Side-chain swaps in a minibinder against an ABC transporter ATP-binding protein

The target was an ABC transporter ATP-binding protein from the Terrabacteria group, possibly a single domain of it. Its site combined helices, a short strand and loops, with exposed hydrophobic side chains bordered by charged ones.

Target sequence: MDAMSNQRQSRQGYPSDAMVSTHHLTKRYGDRTVVDDLNLLVPRGSVYGFLGPNGSGKSTTMKMLLSLVQPTGGDIIIDRRPMNRRTRGEQLTHIGSLIESPPGYGHLTGEENMRIVQRLLSLSDRQIDAAVHAVRMESQMDKLVRNYSLGMKQRLGIAMALARSPQLLILDEPTNGLDPAGIEEIRELLARLRDQGVTVIVSSHLLGEIDRTCDTLGILSRGRLLFQGTRSQLFSKATPDLLVETDDPAKAKALLESRGYTGLALEDRALAVPGVGSHDTTADIIAWFVSQGLRIFMVRRREQSLEDIFMRLTGAGSL

Starting binder, 64 residues: MKIKKKDLMSLIKPKEILAELGELDEDDEDSDDPEKIQRKFFKALIKKDPELAEKAGVYEFMKR

Backbone model:
């Protein structure tokens, strides 16, 4: 019997095809640990959502991935190569980023701002034109950036990040401050980039805004990665709530309490039973209610929101 | 053509660009002085395109 073979099999879930992986990535400032034993796994050609409240370590992690902040411990691998101070000059030629506030000199036009990037990085006119096209800003480039909406400033910043045709794009809060139309435009852009084979890491503290765009989600709290996986994997562990409308909700509530169910609430005309809406449990409860003389008028299962799941994982209140 | 100092600090990815160019030192990584980073960025721009640097406000920024 060889237990080592079973361990090796488990380790085969470690894809060699990751664009970004980190190994025990840690950052401390004095006695405060801001990123704590972080083990990222970002698949190639995916949109990875870095979700969590402000202060959870998202921006510090992204800065370490760019080697603009050095880890206190752990390792970073990007495109199968180490990322660190020695390698970042070459690595960054393949990485685009938008970290912190949207860039751009307000007294210059969009075209003039892109020309600064062009000159510093020795880019061709074709590269600049392609980046501007990708963010659909062609008709706005002759206008001063001070006259841009926040959404237009974000698109210009993303164009700067795209100008080298990167394999990896790292965007910190790209939807922050945008109205619903602007958020939708960013979501569509991220999906197009992914469909073109670009790997995207995007952060947000507003969980519901970009989660459906993301192929993989990482949920951060207090510097620790509480969950990493697909949206489907996250939701598969969340049993729906059961909502039941009966002729005697007080009796129904008492019956459920007698079997240890908690968190029961009467919502309008339906009794809500948190987290017990599996097919088997639903069937058992319905049969039991009927056996006890209750008349059942409606049964519905209510899927939990991403915010509900986040609160269960973190134990925190609202974000 | 009056350029406010806060407009000159609306930086175009200065640390990332400096890092790619090999001009971001260990001191710059931890710097709490954004004006130091901006000076390096503008010096790099002057070398590449002095007319564009002038339009961006480099000489107003470098004034004492």
């Amino acid at each position: 019997m060889d237990a080592m073979s079973n361990q090796r099999q488990s380790r085969q879930g470690y894809p060699s095809d990751a664009m970004v992986s980190t190994h025990h990535l840690t950052k401390r400032y004095g006695d405060r640990t801001v990123v704590d034993d972080l083990n990222l796994l970002v698949p190639r050609g995916s949109v990875y959502g870095f979700l969590g409240p402000n202060g959870s370590g998202k921006s510090t992690t992204m800065k370490m991935l760019l080697s603009l902040v050095q880890p206190t411990g752990g390792d970073i691998i990007i495109d199968r190569r180490p990322m660190n101070r020695r390698t970042r000059g070459e690595q960054l030629t393949h990485i685009g980023s938008l970290i912190e506030s949207p860039p751009g000199y307000g007294h210059l036009t969009g075209e003039e701002n892109m020309r600064i990037v062009q000159r510093l990085l020795s880019l061709s006119d074709r590269q600049i034109d392609a980046a501007v096209h990708a963010v659909r800003m062609e008709s706005q480039m002759d206008k001063l950036v001070r006259n841009y909406s926040l959404g237009m400033k974000q698109r210009l910043g993303i164009a700067m990040a795209l100008a080298r045709s990167p394999q990896l794009l790292i965007l910190d809060e790209p939807t922050n401050g945008l109205d619903p139309a602007g958020i939708e435009e960013i979501r569509e852009l991220l999906a197009r980039l992914r469909d073109q084979g670009v790997t995207v890491i995007v952060s947000s503290h507003l969980l519901g805004e970009i989660d459906r765009t993301c192929d993989t989600l990482g949920i951060l709290s207090r510097g620790r990665l509480l969950f990493q996986g697909t949206r489907s994997q996250l939701f598969s562990k969340a049993t729906p709530d059961l909502l039941v409308e009966t002729d005697d909700p007080a009796k129904a509530k008492a019956l459920l309490e007698s079997r240890g169910y908690t968190g029961l609430a009467l919502e309008d005309r339906a009794l809500a039973v948190p987290g017990v809406g599996s097919h088997d449990t639903t069937a058992d409860i319905i049969a039991w209610f009927v056996s006890q003389g209750l008349r059942i008028f409606m049964v519905r299962r209510r899927e939990q929101s991403l915010e509900d799941i986040f609160m269960r994982l973190t134990g925190a209140g609202s974000l | 053509m009056k350029i406010k100092k806060k407009d000159l600090m609306s930086l175009i990815k200065p640390k990332e660009i400096l890092a790619e160019l090999g001009e971001l030192d260990e001191d710059d990584e931890d710097s709490d002085d954004p004006e130091k980073i901006q000076r390096k960025f503008f010096k790099a721009l002057i070398k590449k395109d002095p007319e564009l640097a002038e339009k961006a406000g480099v000489y107003e920024f470098m004034k004492r």

Nothing was measured in a lab: every structure was computed, and every outcome was judged from a predicted interface. Each round altered the reference, meaning the best design so far. Swapped residues belong to the binder, and the partners they touch belong to the target.

Round 1 made I3→Y, L11→M and K13→F. I3 had rested against H107, while L11 grazed the target's P103–Y105 loop and K13 brushed S97, P103, M160 and A161. The variant was predicted to bind much like the reference and was set aside. Y3 kept H107, M11 stayed peripheral, and F13 settled against L98, P103, G157 and M160. Binder I17 lost target L121, which may have offset the new packing.

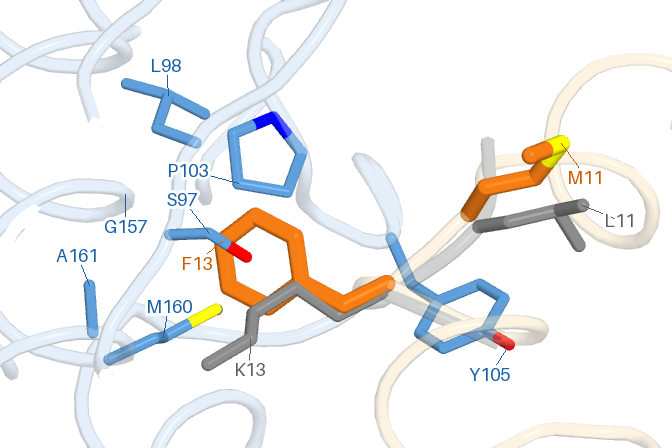
K13→F and L11→M near target L98, P103, Y105 and M160, with old side chains gray, new ones orange and target residues blue. Here and below, any dashes link polar atoms that lie close in one sampled model; the text counts only contacts that most of the models share.

Round 2 made D7→S, E26→R and K55→R. D7 had skimmed Y105 and H107, E26 had a salt bridge to R85, and K55 had one to E112. These swaps tended to leave modelled binding alone and were dropped. S7 had no lasting partner, R26 faced the like charge of R85, and R55 kept E112 but approached R115. The tolerance suggested that the bridge to R85 was dispensable.

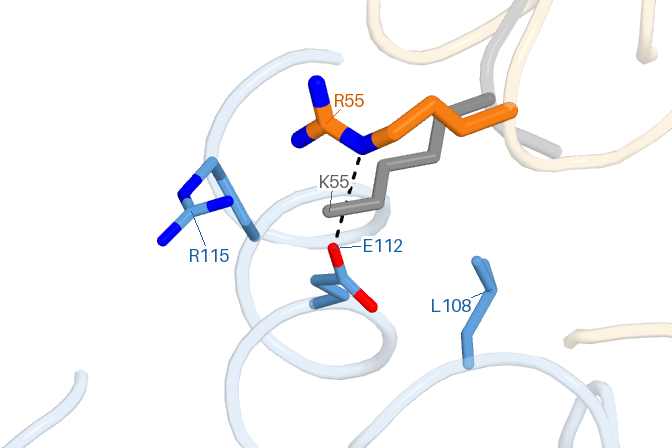
K55→R beside target L108, E112 and R115.

Round 3 made P14→V in the binder's second helix, where the proline had no consistent target contact. Predicted binding strength grew greatly, and this became the reference. V14 had no regular partner either, but binder D7 gained a backbone hydrogen bond with target G106, and binder M9 met Y105 as I12 left it. Proline lacks the amide hydrogen that helices use for bonding, so removing it probably let this segment seat differently.

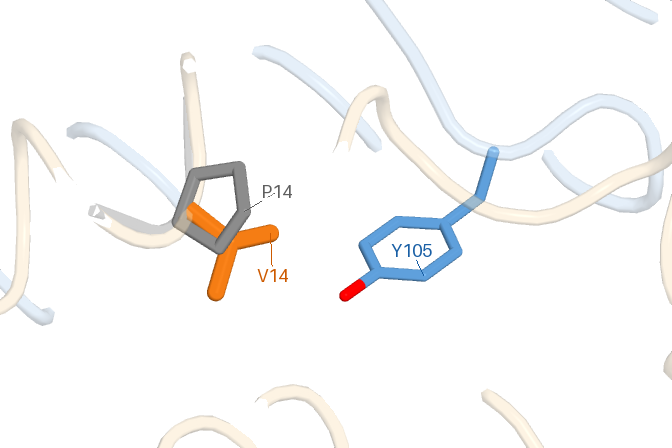
P14→V, shown with target Y105.

Round 4 made I12→V, E16→L and K48→F. I12 had touched K63, L68 and I99, E16 had hydrogen-bonded to S97, and K48 had lain along R119 and L120. Compared with the reference, the swaps produced equivalent predicted binding and were not kept. V12 touched I99 and E100, L16 reached L66 and L68, and F48 kept the lysine's partners. Hydrophobic contact may have compensated for the lost hydrogen bond.

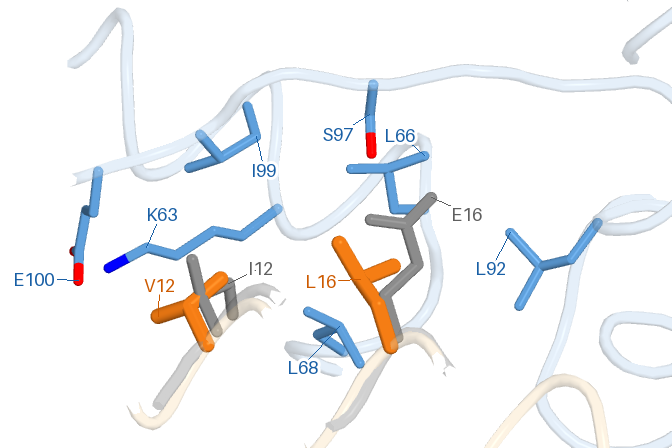
I12→V and E16→L among target K63, L66, L68, S97, I99 and E100.

Round 5 made M9→E, D25→S and Q38→H. M9 had contacted G104, Y105 and M160, D25 had no stable partner, and Q38 had hydrogen-bonded to Y105. Given these swaps, the model expected improved binding, and all were carried forward. E9 only grazed S101, S25 stayed free, and H38 leaned on Y105. Binder I3 and D7 also met Y105, so rearrangement around that ring may have helped, though no swap could be credited alone.

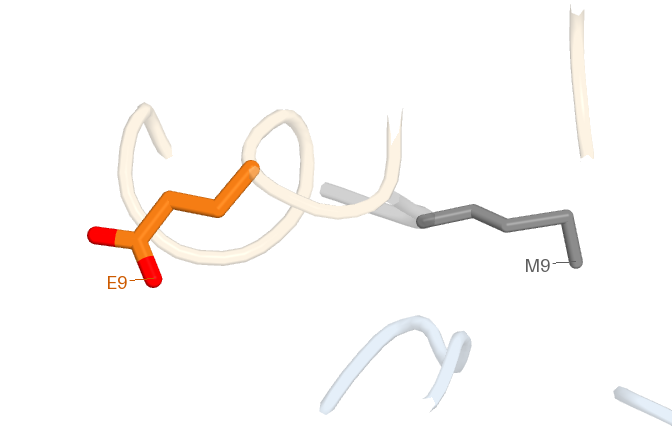
M9→E, with the old binder laid onto the new pose and no target residue near enough to draw.

Round 6 made S10→G. The serine, in a binder loop, had hydrogen-bonded to the S101 backbone and touched P103. The variant was predicted to bind like the reference, which stayed. G10 only skimmed target S101–P103, and binder I3 and D7 lost Y105. A new hydrogen bond from binder H38 to Y105 may have made up the difference.

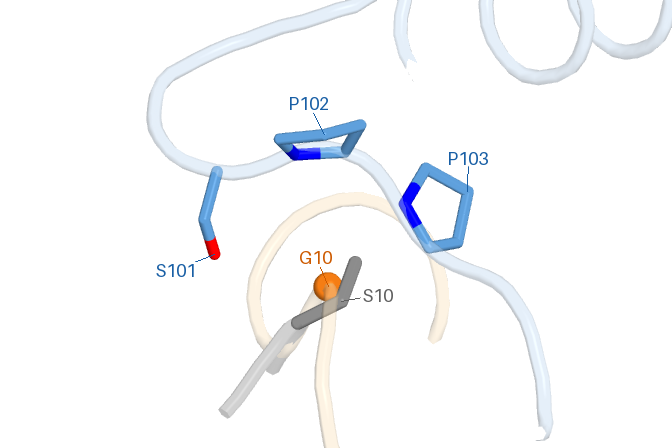
S10→G beside target S101, P102 and P103.

Round 7 made A44→W, L45→E and A56→I. A44 had brushed L120, L45 had covered I116 and L120, and A56 had touched L108 and bonded to H107 through the backbone. The set tended to worsen modelled binding and was discarded. W44 gained nothing, and I56 reached Y105 and I116. E45 lost L120, and binder F41 lost I116. A carboxylate against this hydrophobic patch was a plausible cause, although crowding by I56 could also have contributed.

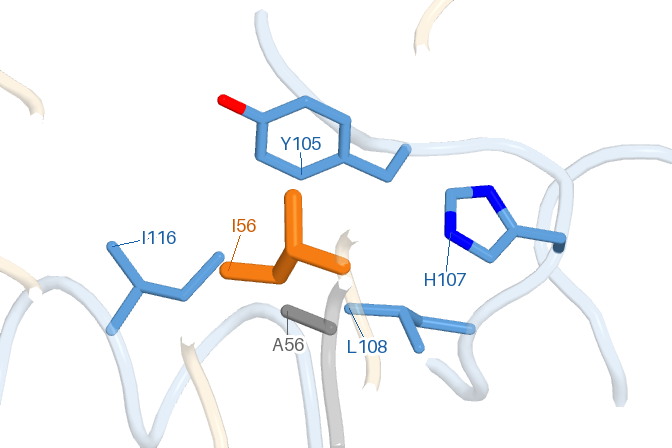
A56→I among target Y105, H107, L108 and I116.

Round 8 made K55→I, replacing a lysine in the binder's last helix that formed a salt bridge with E112. Predicted binding strength persisted, and the reference stood. I55 made only glancing contact with L108 and E112, so this bridge apparently added little, perhaps because water weakens exposed charge pairs.

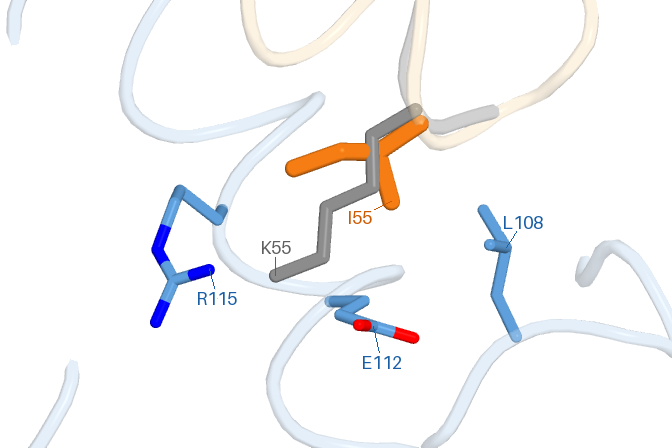
K55→I near target L108, E112 and R115.

Round 9 made I3→M, E16→Q and E20→V. I3 had touched Y105, E16 had met L92 and S97, and E20 had lain against L92, T93 and L121 while pairing with R164. Relative to the reference, this produced looser predicted binding and was dropped. M3 and Q16 kept their predecessors' partners, and Q16 added a bond to the I95 backbone. V20 lost T93 and the salt bridge, making it the likeliest cause.

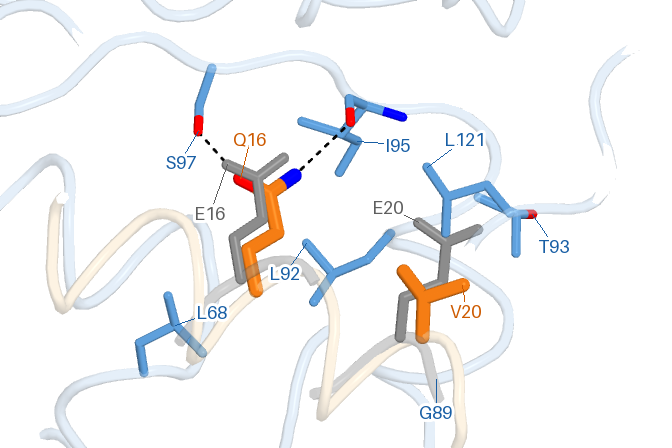
E16→Q and E20→V among target L92, T93, I95, S97 and L121.

Round 10 made I3→H, again at the loop residue lying against Y105. The model expected diminished binding, so I3 stayed. H3 left Y105 and just reached H107, while binder D7 lost its hold on Y105 and G106. The more polar ring may have anchored the terminus poorly, but round 6 had tolerated similar losses, so contacts did not fully explain this.

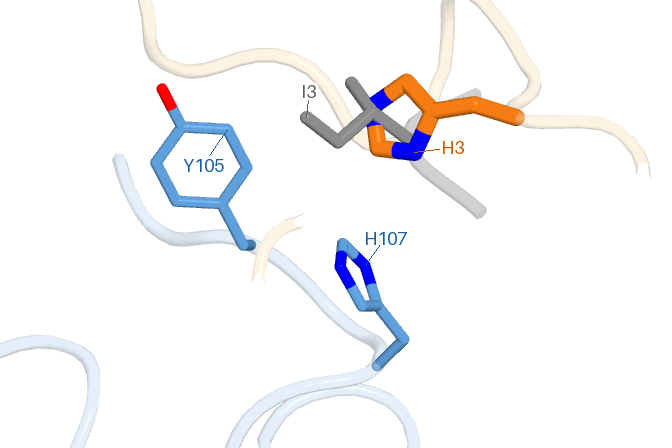
I3→H with target Y105 and H107.

Round 11 made A19→D, L21→F and F41→M. A19 had touched R88, L21 had touched L120, and F41 had spanned Y105, I116 and L120. The variant was predicted to bind far more loosely and was discarded. D19 gained a salt bridge with R88 and F21 kept L120, but M41 retained only L120. Losing the broad aromatic ring probably outweighed the new charge pair, though it was not tested alone.

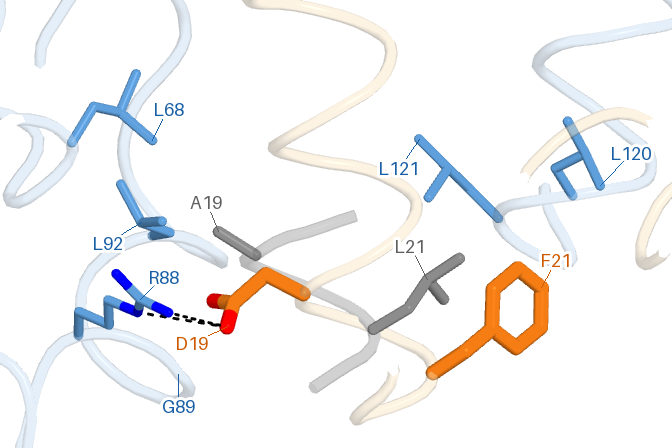
A19→D and L21→F near target R88, L92, L120 and L121.

Round 12 made K13→Y, E20→D and L24→H. K13 had touched P103 and bonded to the S97 backbone, E20 had its bridge to R164, and L24 had a backbone bond to R88. The swaps greatly worsened modelled binding and were not kept. Y13 traded S97 for V117 and M160, and H24 retained R88. The shorter D20 kept its bridge but lost L92 and T93. With round 9, this hinted that glutamate's reach mattered as well as its charge, although Y13 or H24 could have shared the cost.

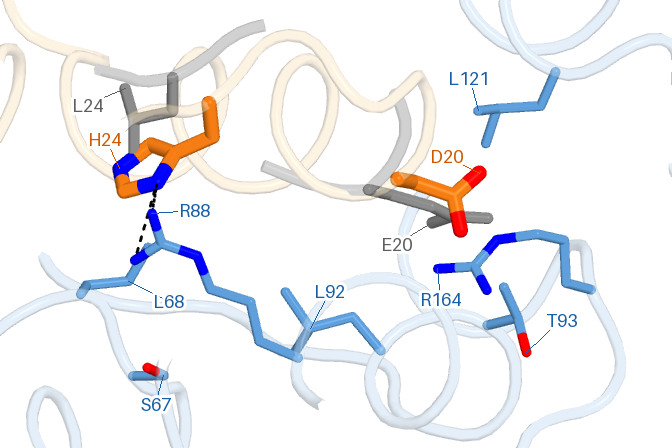
E20→D and L24→H among target R88, L92, T93, L121 and R164.

Round 13 made K15→E, F41→A and A44→G. K15 had lain against L68, F41 had spanned Y105, I116 and L120, and A44 had skimmed L120. Predicted binding strength shrank sharply, and the reference remained. The binder shifted on the target, with E15 meeting L92 and S97, A41 keeping only L120, and G44 losing contact. As in round 11, the missing phenylalanine was suspect, and glycine may also have loosened its helix.

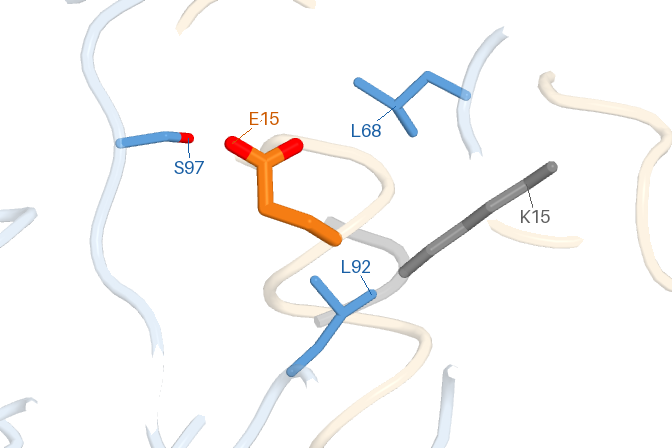
K15→E with target L68, L92 and S97, the old binder laid onto the new pose.

Round 14 made S10→A, removing the hydroxyl from the residue that contacted S101 and P103. Compared with the reference, it produced equivalent predicted binding and was left out. A10 kept P103 without the hydrogen bond to S101. As with glycine, that bond appeared unnecessary.

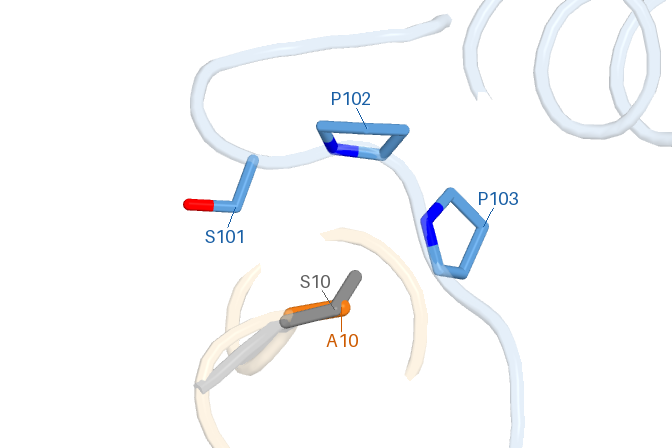
S10→A beside target S101, P102 and P103.

The best design was the round 5 reference, carrying P14→V, M9→E, D25→S and Q38→H. Its interface was predicted with confidence, and its expected binding far exceeded that of the start.

Final binder: MKIKKKDLESLIKVKEILAELGELSEDDEDSDDPEKIHRKFFKALIKKDPELAEKAGVYEFMKR

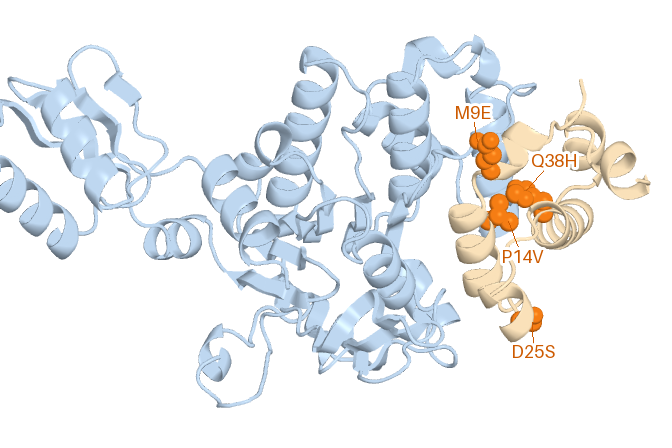
The final complex, with the target pale blue, the binder pale orange and side chains that differ from the start as orange spheres.

The predictions favored hydrophobic cover for target Y105, I116 and L120, supplied by an aromatic binder F41 and an aliphatic L45, with I3, H38 and F42 around Y105. They also favored glutamate at binder position 20, long enough to touch target L92 and T93 while pairing with R164. Support for positions 20, 41 and 45 came only from combined swaps. The clearest single preference was valine over proline at binder position 14, while the S10 hydroxyl and the K55 charge seemed optional. The things to avoid were that helical proline, histidine at position 3 and, less certainly, charge at 45 or smaller side chains at 20 and 41.